Researcher: The target is a DUF86 domain-containing protein from Leptospira: MKSDLDYINHIYGEILFLREEFNKINKDSFLINNVLKRAFVRSIEIIGEASNKLSDSFKKKYPDPEWRKFAATRNHLVHGYFIVDYDIVWDLVENKIPTLYLQIAEIIEKEKTLFD

The starting binder is a nanobody, numbered sequentially along its chain: QVQLVESGGGLVQPGGSLRLSCAASGFSSPDYIFNQMGWFRQAPGQGLEAVAAIGIIVGITYYADSVKGRFTISRDNSKNTLYLQMNSLRAEDTAVYYCAARALSLGNLYDSTIYWGQGTLVTVSS

Folding the sequences together gives this model.
């Protein structure tokens, strides 16, 4: 459980980065920003790796996040030799990260309460 | 600088109601995320007791068993204001009530700091 919360912490940090930067930019500007494109891919890779490392018991305790899908996204993005589809990267940050944010925030609120 | 300012305390008869408010400011920090606010109380001669808490992001609520069904915690996100609606008050609810907020260090969820208000006195007496 302690190492699972380390992975949750890593996911949360990457989500906060993605949300902050996504709110500053539109898609057309993102697609021509070579620095931010690499940063978004790296954040998604970290989310995928951390999702893959979570214990089975932790994933059963918190089944709602799409843990397998995020882990599989990391594999697709890493294995492309010179092909990264940045439209898909943008879509993940636009349409999947907001839900994951609330799901991770819920986990943190349940694991770290003022009553403890 | 984080500041928490309570208000709404006073003298009330048993069975009465009060609403406490906590105005929060200074939550902007690059190194911390505020994740929960809550109410604690300290009765004369007693230790500090957690009363209620609410998550800032999702809004999951927690209550001490002694207040469940009688107290309601809520938060106005737009004003950074925390509320405690206290109904069906009893003599044992007499205490100084403190607003609290928990900040979590970015990159380490095990490292947290709790910020405290100065307290507001609630007296429940005939």
């Amino acid at each position: 459980m302690k190492s699972d919360l380390d992975y949750i912490n890593h996911i949360y940090g990457e989500i906060l980065f993605l949300r902050e930067e996504f709110n500053k930019i539109n898609k057309d500007s993102f697609l021509i920003n070579n620095v931010l494109k690499r940063a978004f891919v790296r954040s998604i890779e970290i989310i995928g790796e951390a999702s893959n490392k979570l214990s089975d018991s932790f994933k059963k305790k918190y089944p709602d996040p799409e843990w397998r899908k995020f882990a599989a996204t990391r594999n697709h993005l890493v294995h492309g030799y010179f092909i990264v589809d940045y439209d898909i990267v943008w879509d993940l940050v636009e349409n999947k990260i907001p839900t994951l944010y609330l799901q991770i925030a819920e986990i943190i609120e349940k694991e770290k309460t003022l009553f403890d | 600088q984080v500041q928490l300012v309570e208000s709404g305390g006073g003298l009330v008869q048993p069975g009465g109601s009060l609403r406490l408010s906590c105005a929060a400011s200074g939550f902007s920090s690059p190194d911390y995320i505020f994740n929960q606010m809550g109410w604690f109380r300290q009765a004369p001669g007693q230790g500090l007791e957690a009363v209620a808490a609410i998550g800032i992001i999702v809004g999951i609520t927690y209550y001490a068993d002694s207040v469940k069904g009688r107290f309601t915690i809520s938060r106005d996100n737009s004003k950074n204001t925390l509320y405690l609606q206290m109904n069906s008050l009893r003599a044992e609810d007499t205490a100084v009530y403190y607003c609290a907020a928990r900040a979590l260090s970015l990159g380490n969820l095990y490292d947290s700091t709790i910020y405290w208000g100065q307290g507001t006195l609630v007296t429940v007496s005939s």

All structures and binding effects here are computed, not measured.

What is the expected effect of p.Ile57Leu + p.Ile60Gly? In CDR2, Ile57 touches target Tyr101 and Ala105, Ile60 touches target Lys110, and both backbones hydrogen-bond to target Glu109.

Modeller: It is expected to diminish binding. Leu57 keeps its bond but leaves target Tyr101, while Gly60 only grazes target Glu109. Lost packing and a more flexible loop could both contribute.

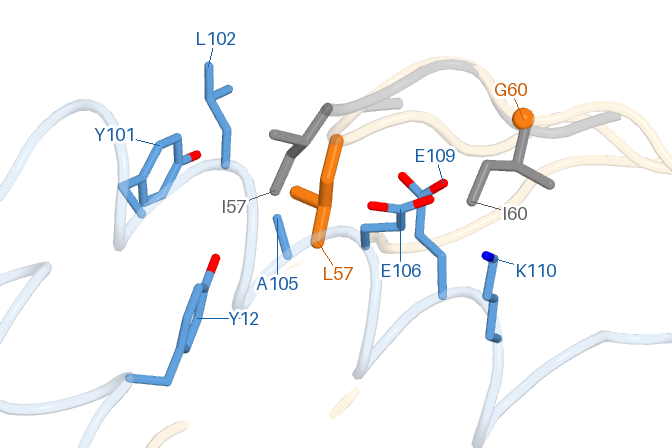
The p.Ile57Leu + p.Ile60Gly edits, old side chains gray and new orange, with target Tyr101, Ala105, Glu109 and Lys110 in blue. These views use one predicted model apiece and draw its polar contacts as dashes; the text follows the consensus of the predictions, so the two can differ.

Researcher: What does p.Ala53Tyr + p.Leu104Trp do to the strength of the complex? Ala53 in CDR2 meets target Leu114 and Phe115; Leu104 in CDR3 just brushes target Ile108.

Modeller: It is predicted to weaken it. Tyr53 adds target Thr113 and Trp104 reaches target Lys112, but binder Tyr62 loses its bond to target Glu109. The bulky rings may shift the fit.

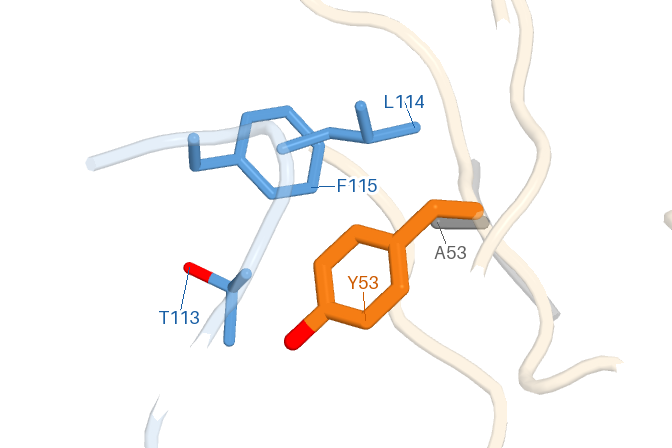
The p.Ala53Tyr edit beside target Thr113, Leu114 and Phe115.

Researcher: Should p.Ile60Thr + p.Arg102Leu go into affinity maturation? Ile60 contacts target Glu109 and Lys110. Arg102 in CDR3 lies along target Lys112, Thr113 and Leu114, bonding to the backbone there.

Modeller: It is optional; predicted binding is about the same, so the working design stays. Thr60 hardly reaches target Glu109, and binder Leu102 touches target Thr113 and Leu114 without arginine's bonds. Those bonds may be dispensable, or the edits may offset each other.

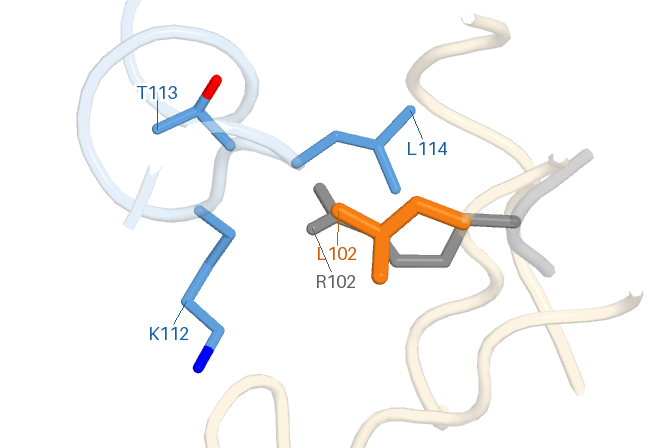
The p.Arg102Leu edit with target Lys112, Thr113 and Leu114.

Researcher: Is p.Ile57Lys + p.Val58Asn worth synthesizing for tighter binding? These CDR2 neighbours cover target Tyr101, Ala105, Glu106 and Glu109.

Modeller: No, it is predicted to bind far worse. No reliable bound arrangement emerges, so I can only infer that polar side chains suit this partly hydrophobic helix face poorly.

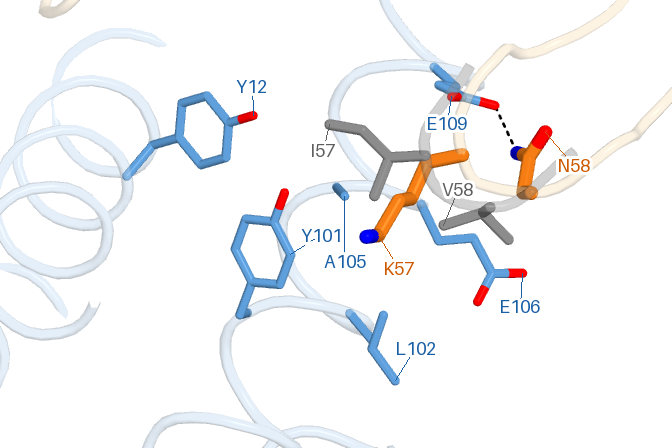
The p.Ile57Lys + p.Val58Asn edits with target Tyr101, Ala105, Glu106 and Glu109.

Researcher: How should p.Ile33Phe + p.Ile60Val affect binding? Ile33 in CDR1 rests against target Tyr12 and Leu16; Ile60 contacts target Glu109 and Lys110.

Modeller: It is expected to enhance binding, and becomes the working design. Phe33 touches target Leu16. Val60 keeps its backbone bond and nestles against target Glu109 and Lys110, while binder Ile56 gains a backbone bond to that glutamate. The smaller branched side chain may seat the loop better, though either edit could be responsible.

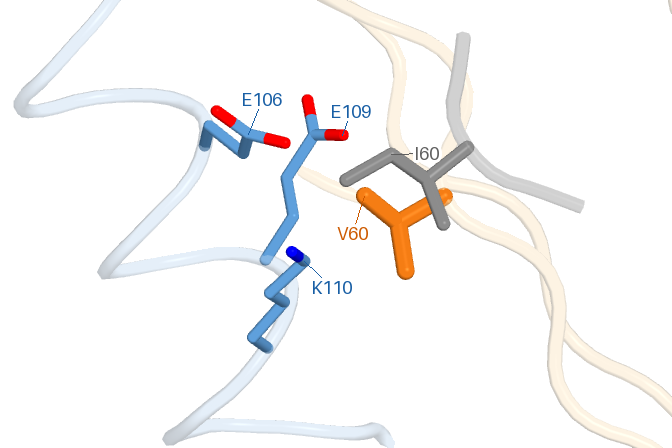
The p.Ile60Val edit near target Glu106, Glu109 and Lys110.

Researcher: What does p.Phe34Leu + p.Arg102Leu do to the complex? Phe34 in CDR1 has no lasting target contact. Arg102 bonds to the backbone of target Lys112 and Thr113 and touches Leu114.

Modeller: It strengthens the modelled complex, and both edits carry forward. Leu34 still makes no steady contact, while binder Leu102 lies against target Lys112, Thr113 and Leu114. Binder Phe33 moves from target Leu16 to Tyr12 and Ile108, and binder Asn35 bonds to that isoleucine's backbone. Since p.Arg102Leu also appears in a neutral variant, CDR1 resettling may matter.

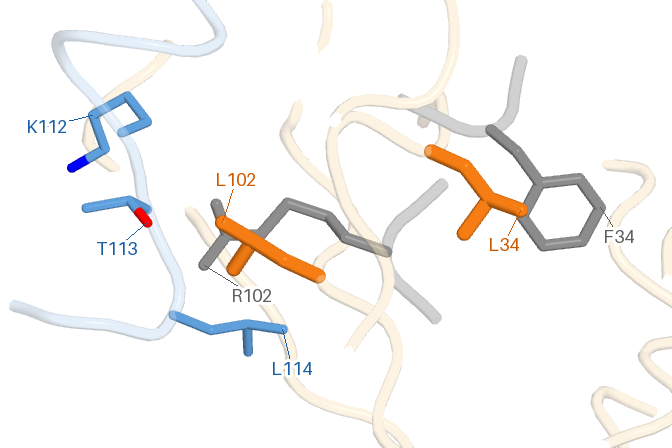
The p.Phe34Leu + p.Arg102Leu edits with target Lys112, Thr113 and Leu114.

Researcher: Does p.Gln36Glu + p.Val58His belong in affinity maturation? Gln36 in CDR1 hydrogen-bonds to target Thr113 and the Leu114 backbone; Val58 touches target Leu102, Ala105 and Glu106.

Modeller: It is optional; computed binding seems unaffected, and neither edit is kept. Both new residues preserve the old contacts, plausibly because glutamate shares glutamine's shape and histidine finds enough room.

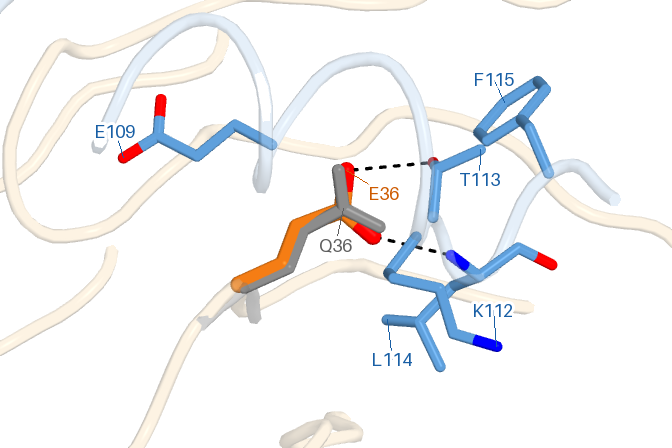
The p.Gln36Glu edit beside target Thr113 and Leu114.

Researcher: Is p.Asn35Met + p.Tyr62Arg worth making? Asn35 in CDR1 bonds to the backbone of target Ile108 and Lys112; Tyr62 in CDR2 leans on target Phe115.

Modeller: No, its predicted binding is worse. Met35 touches target Ile108 and Glu109 without those bonds, and Arg62 meets target Thr113 and Phe115. Depriving the target backbone of a polar partner is a likely cost.

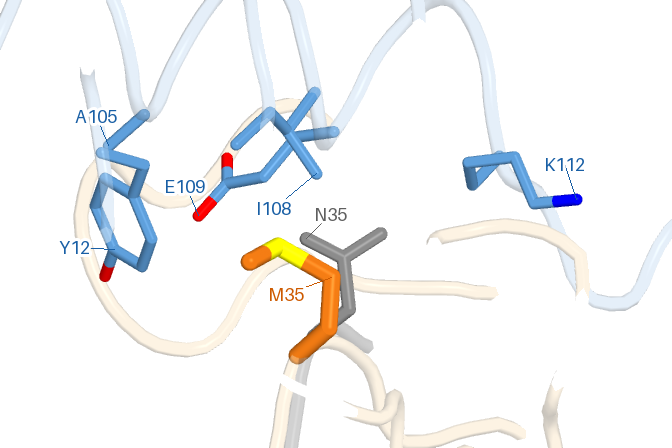
The p.Asn35Met edit among target Ile108, Glu109 and Lys112.

Researcher: What effect is expected from p.Leu104Ile + p.Leu106Arg? In CDR3, Leu104 touches target Lys112, while Leu106 touches target Tyr12 and bonds through its backbone to target Asn9.

Modeller: Diminished binding is expected. Ile104 retains its contact, but Arg106 trades both partners for target Leu16. A charged side chain probably suits that hydrophobic patch less well, though isoleucine's branching may also hurt.

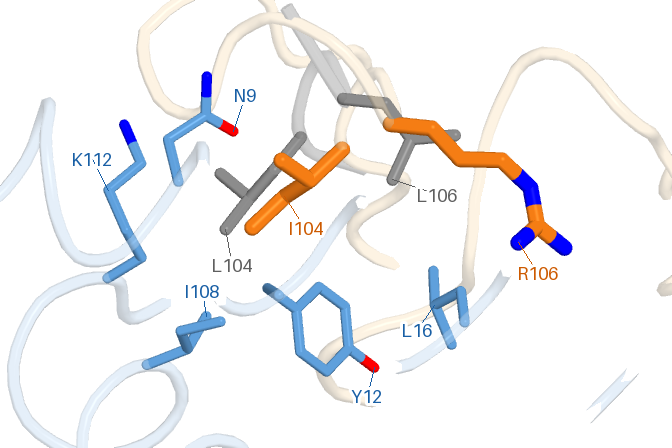
The p.Leu104Ile + p.Leu106Arg edits with target Asn9, Tyr12, Leu16 and Lys112.

Researcher: How does p.Gly38Asp + p.Leu109Phe change the complex's strength? Gly38 in CDR1 skims target Leu114. Leu109 in CDR3 touches target Asn9 and Ile108, with a backbone bond to target Lys112.

Modeller: Nothing notable is predicted, so the working design stands. Asp38 meets target Leu114, and Phe109 adds target Ile8 and Tyr12. Binder Gln36 and Ala100 lose packing against target Leu114, which may cancel any gain.

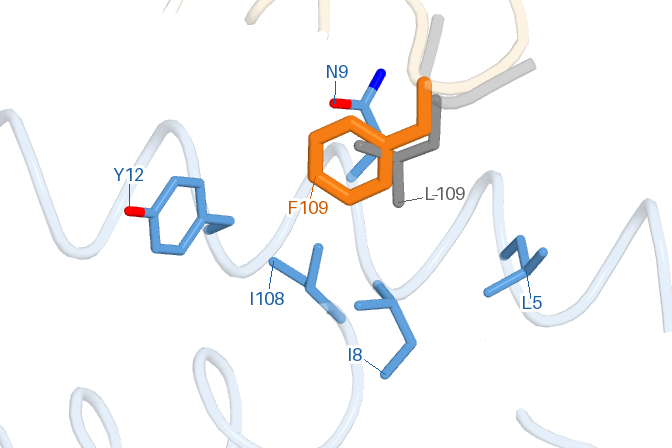
The p.Leu109Phe edit near target Ile8, Asn9, Tyr12 and Ile108.

Researcher: Should p.Ile57Leu + p.Leu104Ile enter affinity maturation? Ile57 sits against target Tyr101 and Ala105, and Leu104 against target Lys112.

Modeller: No; it greatly undermines predicted binding. Those contacts survive and Leu57 adds target Leu102, although binder Asn35 loses its bond to target Ile108. The contacts don't explain so large a drop.

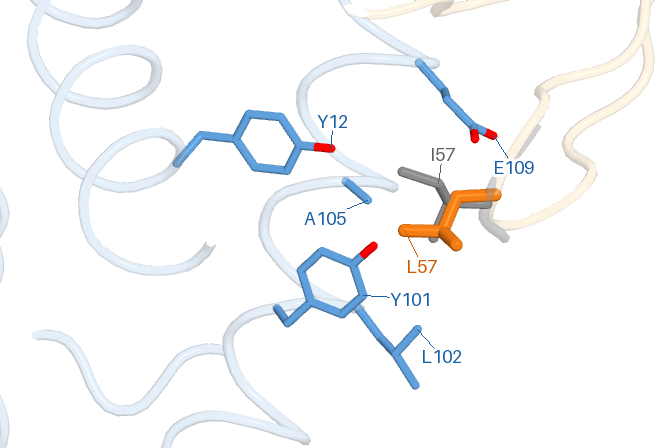
The p.Ile57Leu edit with target Tyr101, Leu102 and Ala105.

Researcher: Would p.Asn35Leu + p.Leu109Ser be worth synthesizing? Asn35 bonds to the backbone of target Ile108 and Lys112; Leu109 contacts target Asn9, Ile108 and Lys112.

Modeller: No, it is expected to bind much worse. Leu35 touches target Ile108, Glu109 and Lys112, but its side chain cannot hydrogen-bond. Ser109 makes only a backbone bond to target Asn9. The variant seems to sacrifice both a polar anchor and hydrophobic cover.

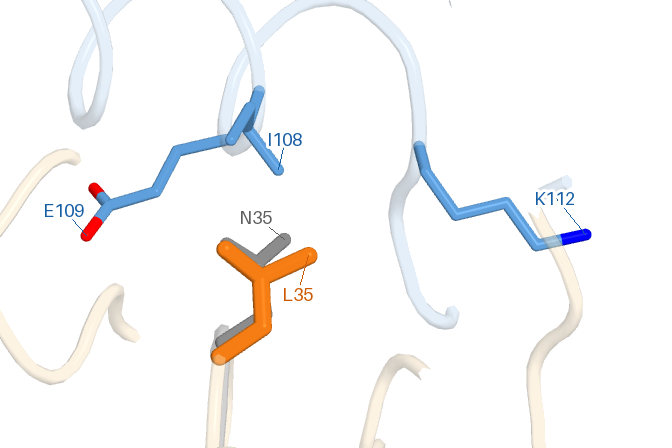
The p.Asn35Leu edit beside target Ile108, Glu109 and Lys112.

Researcher: What should I expect from p.Val58Leu + p.Leu109Pro? Val58 meets target Leu102, Ala105 and Glu106; Leu109 spans target Asn9 and Ile108.

Modeller: Binding is expected to fall sharply. Leu58 exchanges target Leu102 for packing against Glu109. Pro109 leaves target Ile108 to lie by Leu5, Asp6 and Asn9, and binder Asn35 also loses that isoleucine. Proline's rigid backbone may distort CDR3, though its effect isn't isolated.

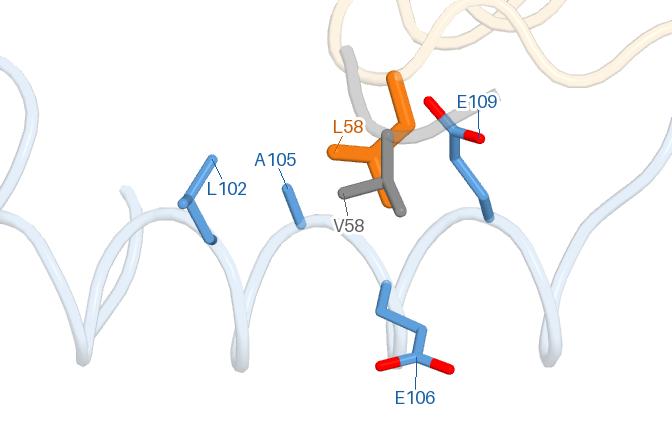
The p.Val58Leu edit with target Leu102, Ala105, Glu106 and Glu109.

Researcher: What does p.Gly59Arg + p.Leu109Tyr do to the complex? Gly59 in CDR2 bonds through its backbone to target Glu109; Leu109 rests on target Asn9 and Ile108.

Modeller: It weakens the modelled complex. Arg59 keeps the bond, but Tyr109 shifts to target Leu5 and Lys112, with a backbone bond to target Asp6. Phenylalanine appears tolerated here, so the hydroxyl may be unwelcome, or CDR2 may need its glycine.

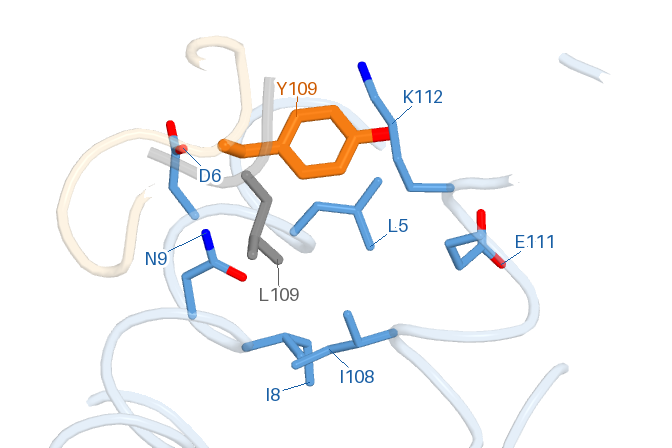
The p.Leu109Tyr edit among target Leu5, Asp6, Asn9, Ile108 and Lys112.

Researcher: Is p.Gln36Phe + p.Val60Lys one for affinity maturation? Gln36 bonds to target Thr113 and Leu114; Val60 bonds to target Glu109 and touches Lys110.

Modeller: No; predicted binding suffers badly. Phe36 touches target Glu109, Thr113 and Leu114 without hydrogen bonds, and Lys60 scarcely reaches the target. Losing glutamine's polar grip probably hurts, and lysine may be repelled by target Lys110.

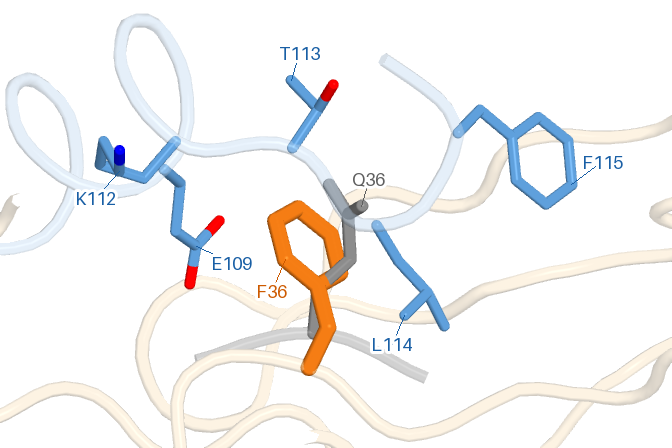
The p.Gln36Phe edit near target Glu109, Thr113 and Leu114.

Researcher: Is p.Val58Ala + p.Tyr110Arg worth making for tighter binding? Val58 touches target Leu102, Ala105 and Glu106. Tyr110 in CDR3 lies against target Lys2 and Leu5, bonding to the lysine's backbone.

Modeller: Yes, it is predicted to bind better, and becomes the working design. Ala58 gives up target Leu102 but keeps its other contacts. Arg110 replaces tyrosine's contacts with a salt bridge to target Asp6. That charge pairing is a plausible reason, though alanine may contribute.

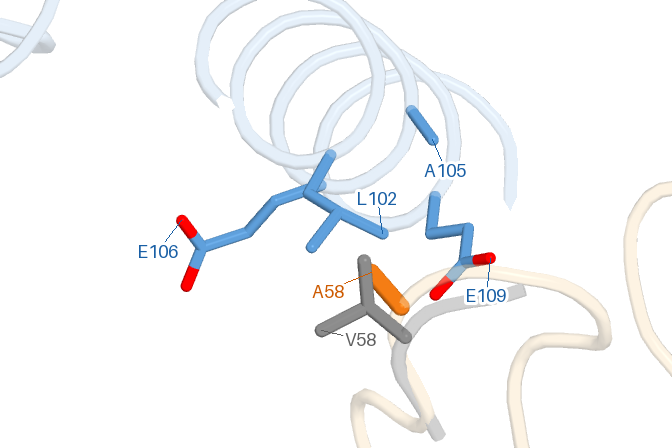
The p.Val58Ala edit beside target Leu102, Ala105, Glu106 and Glu109.

Researcher: What is the expected effect of p.Ile57Leu + p.Val60Asp? Ile57 touches target Tyr101 and Ala105; Val60 now sits among target Glu106, Glu109 and Lys110.

Modeller: Greatly diminished binding is expected. Leu57 swaps target Tyr101 for Tyr12, Asp60 puts negative charge beside both target glutamates, and binder Gly59 loses its bond to target Glu109. Repulsion is likely, but every variant carrying Leu57 also fares worse.

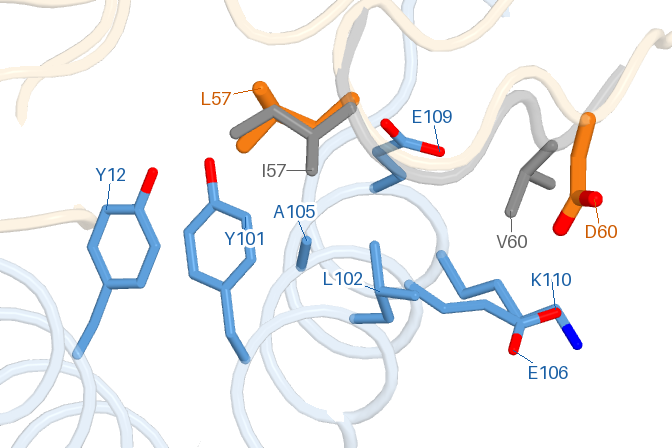
The p.Ile57Leu + p.Val60Asp edits with target Tyr12, Tyr101, Glu106 and Glu109.

Researcher: How does p.Gly55Met + p.Leu104His affect the complex's strength? Gly55 in CDR2 grazes target Glu109; Leu104 rests on target Lys112.

Modeller: It is predicted to weaken it severely. Met55 presses against target Glu109 and Lys110, while His104 leaves target Lys112 and only brushes Ile108. Binder Asn35 and Gln36 lose their respective bonds to target Lys112 and Thr113, although others form. Methionine's bulk may displace the loops.

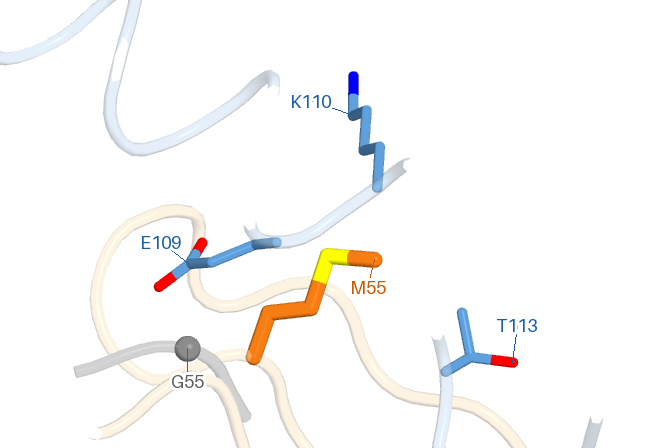
The p.Gly55Met edit near target Glu109, Lys110 and Thr113.

Researcher: Which design is best overall?

Modeller: The one carrying p.Ile33Phe + p.Phe34Leu + p.Val58Ala + p.Ile60Val + p.Arg102Leu + p.Tyr110Arg. It has a confidently modelled interface and is predicted to bind far better than the start: QVQLVESGGGLVQPGGSLRLSCAASGFSSPDYFLNQMGWFRQAPGQGLEAVAAIGIIAGVTYYADSVKGRFTISRDNSKNTLYLQMNSLRAEDTAVYYCAALALSLGNLRDSTIYWGQGTLVTVSS

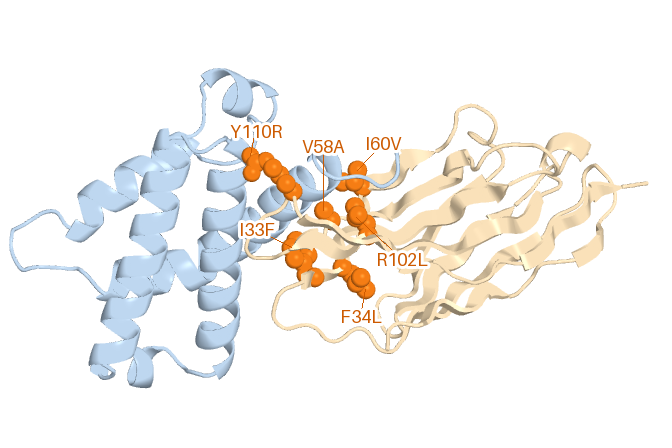
The whole final complex, target pale blue and binder pale orange, with side chains that differ from the start as orange spheres.

Researcher: What does this target want from a binder?

Modeller: The edits come in pairs, so individual preferences are inferences. The predictions favor a CDR2 whose backbone, from Ile56 to Val60, hydrogen-bonds to target Glu109. That goes with binder Ile57 against target Tyr101 and Ala105, compact uncharged residues at 58 and 60, and glycines at 55 and 59.

Along target Lys112 to Phe115, they favor polar partners at binder 35 and 36, surrounded by hydrophobic contacts from binder Phe40, Ala50, Ala53, Tyr62, Leu102 and Leu104. Binder Phe33 and Leu106 cover target Tyr12, leucine or phenylalanine at binder 109 reaches target Ile108, and binder Arg110 pairs with target Asp6.

In the binder, they disfavor leucine or lysine at 57, either charge at 60, nonpolar replacements at 35 or 36, bulk at 53 or 55, replacing Leu104, and serine, proline or tyrosine at 109.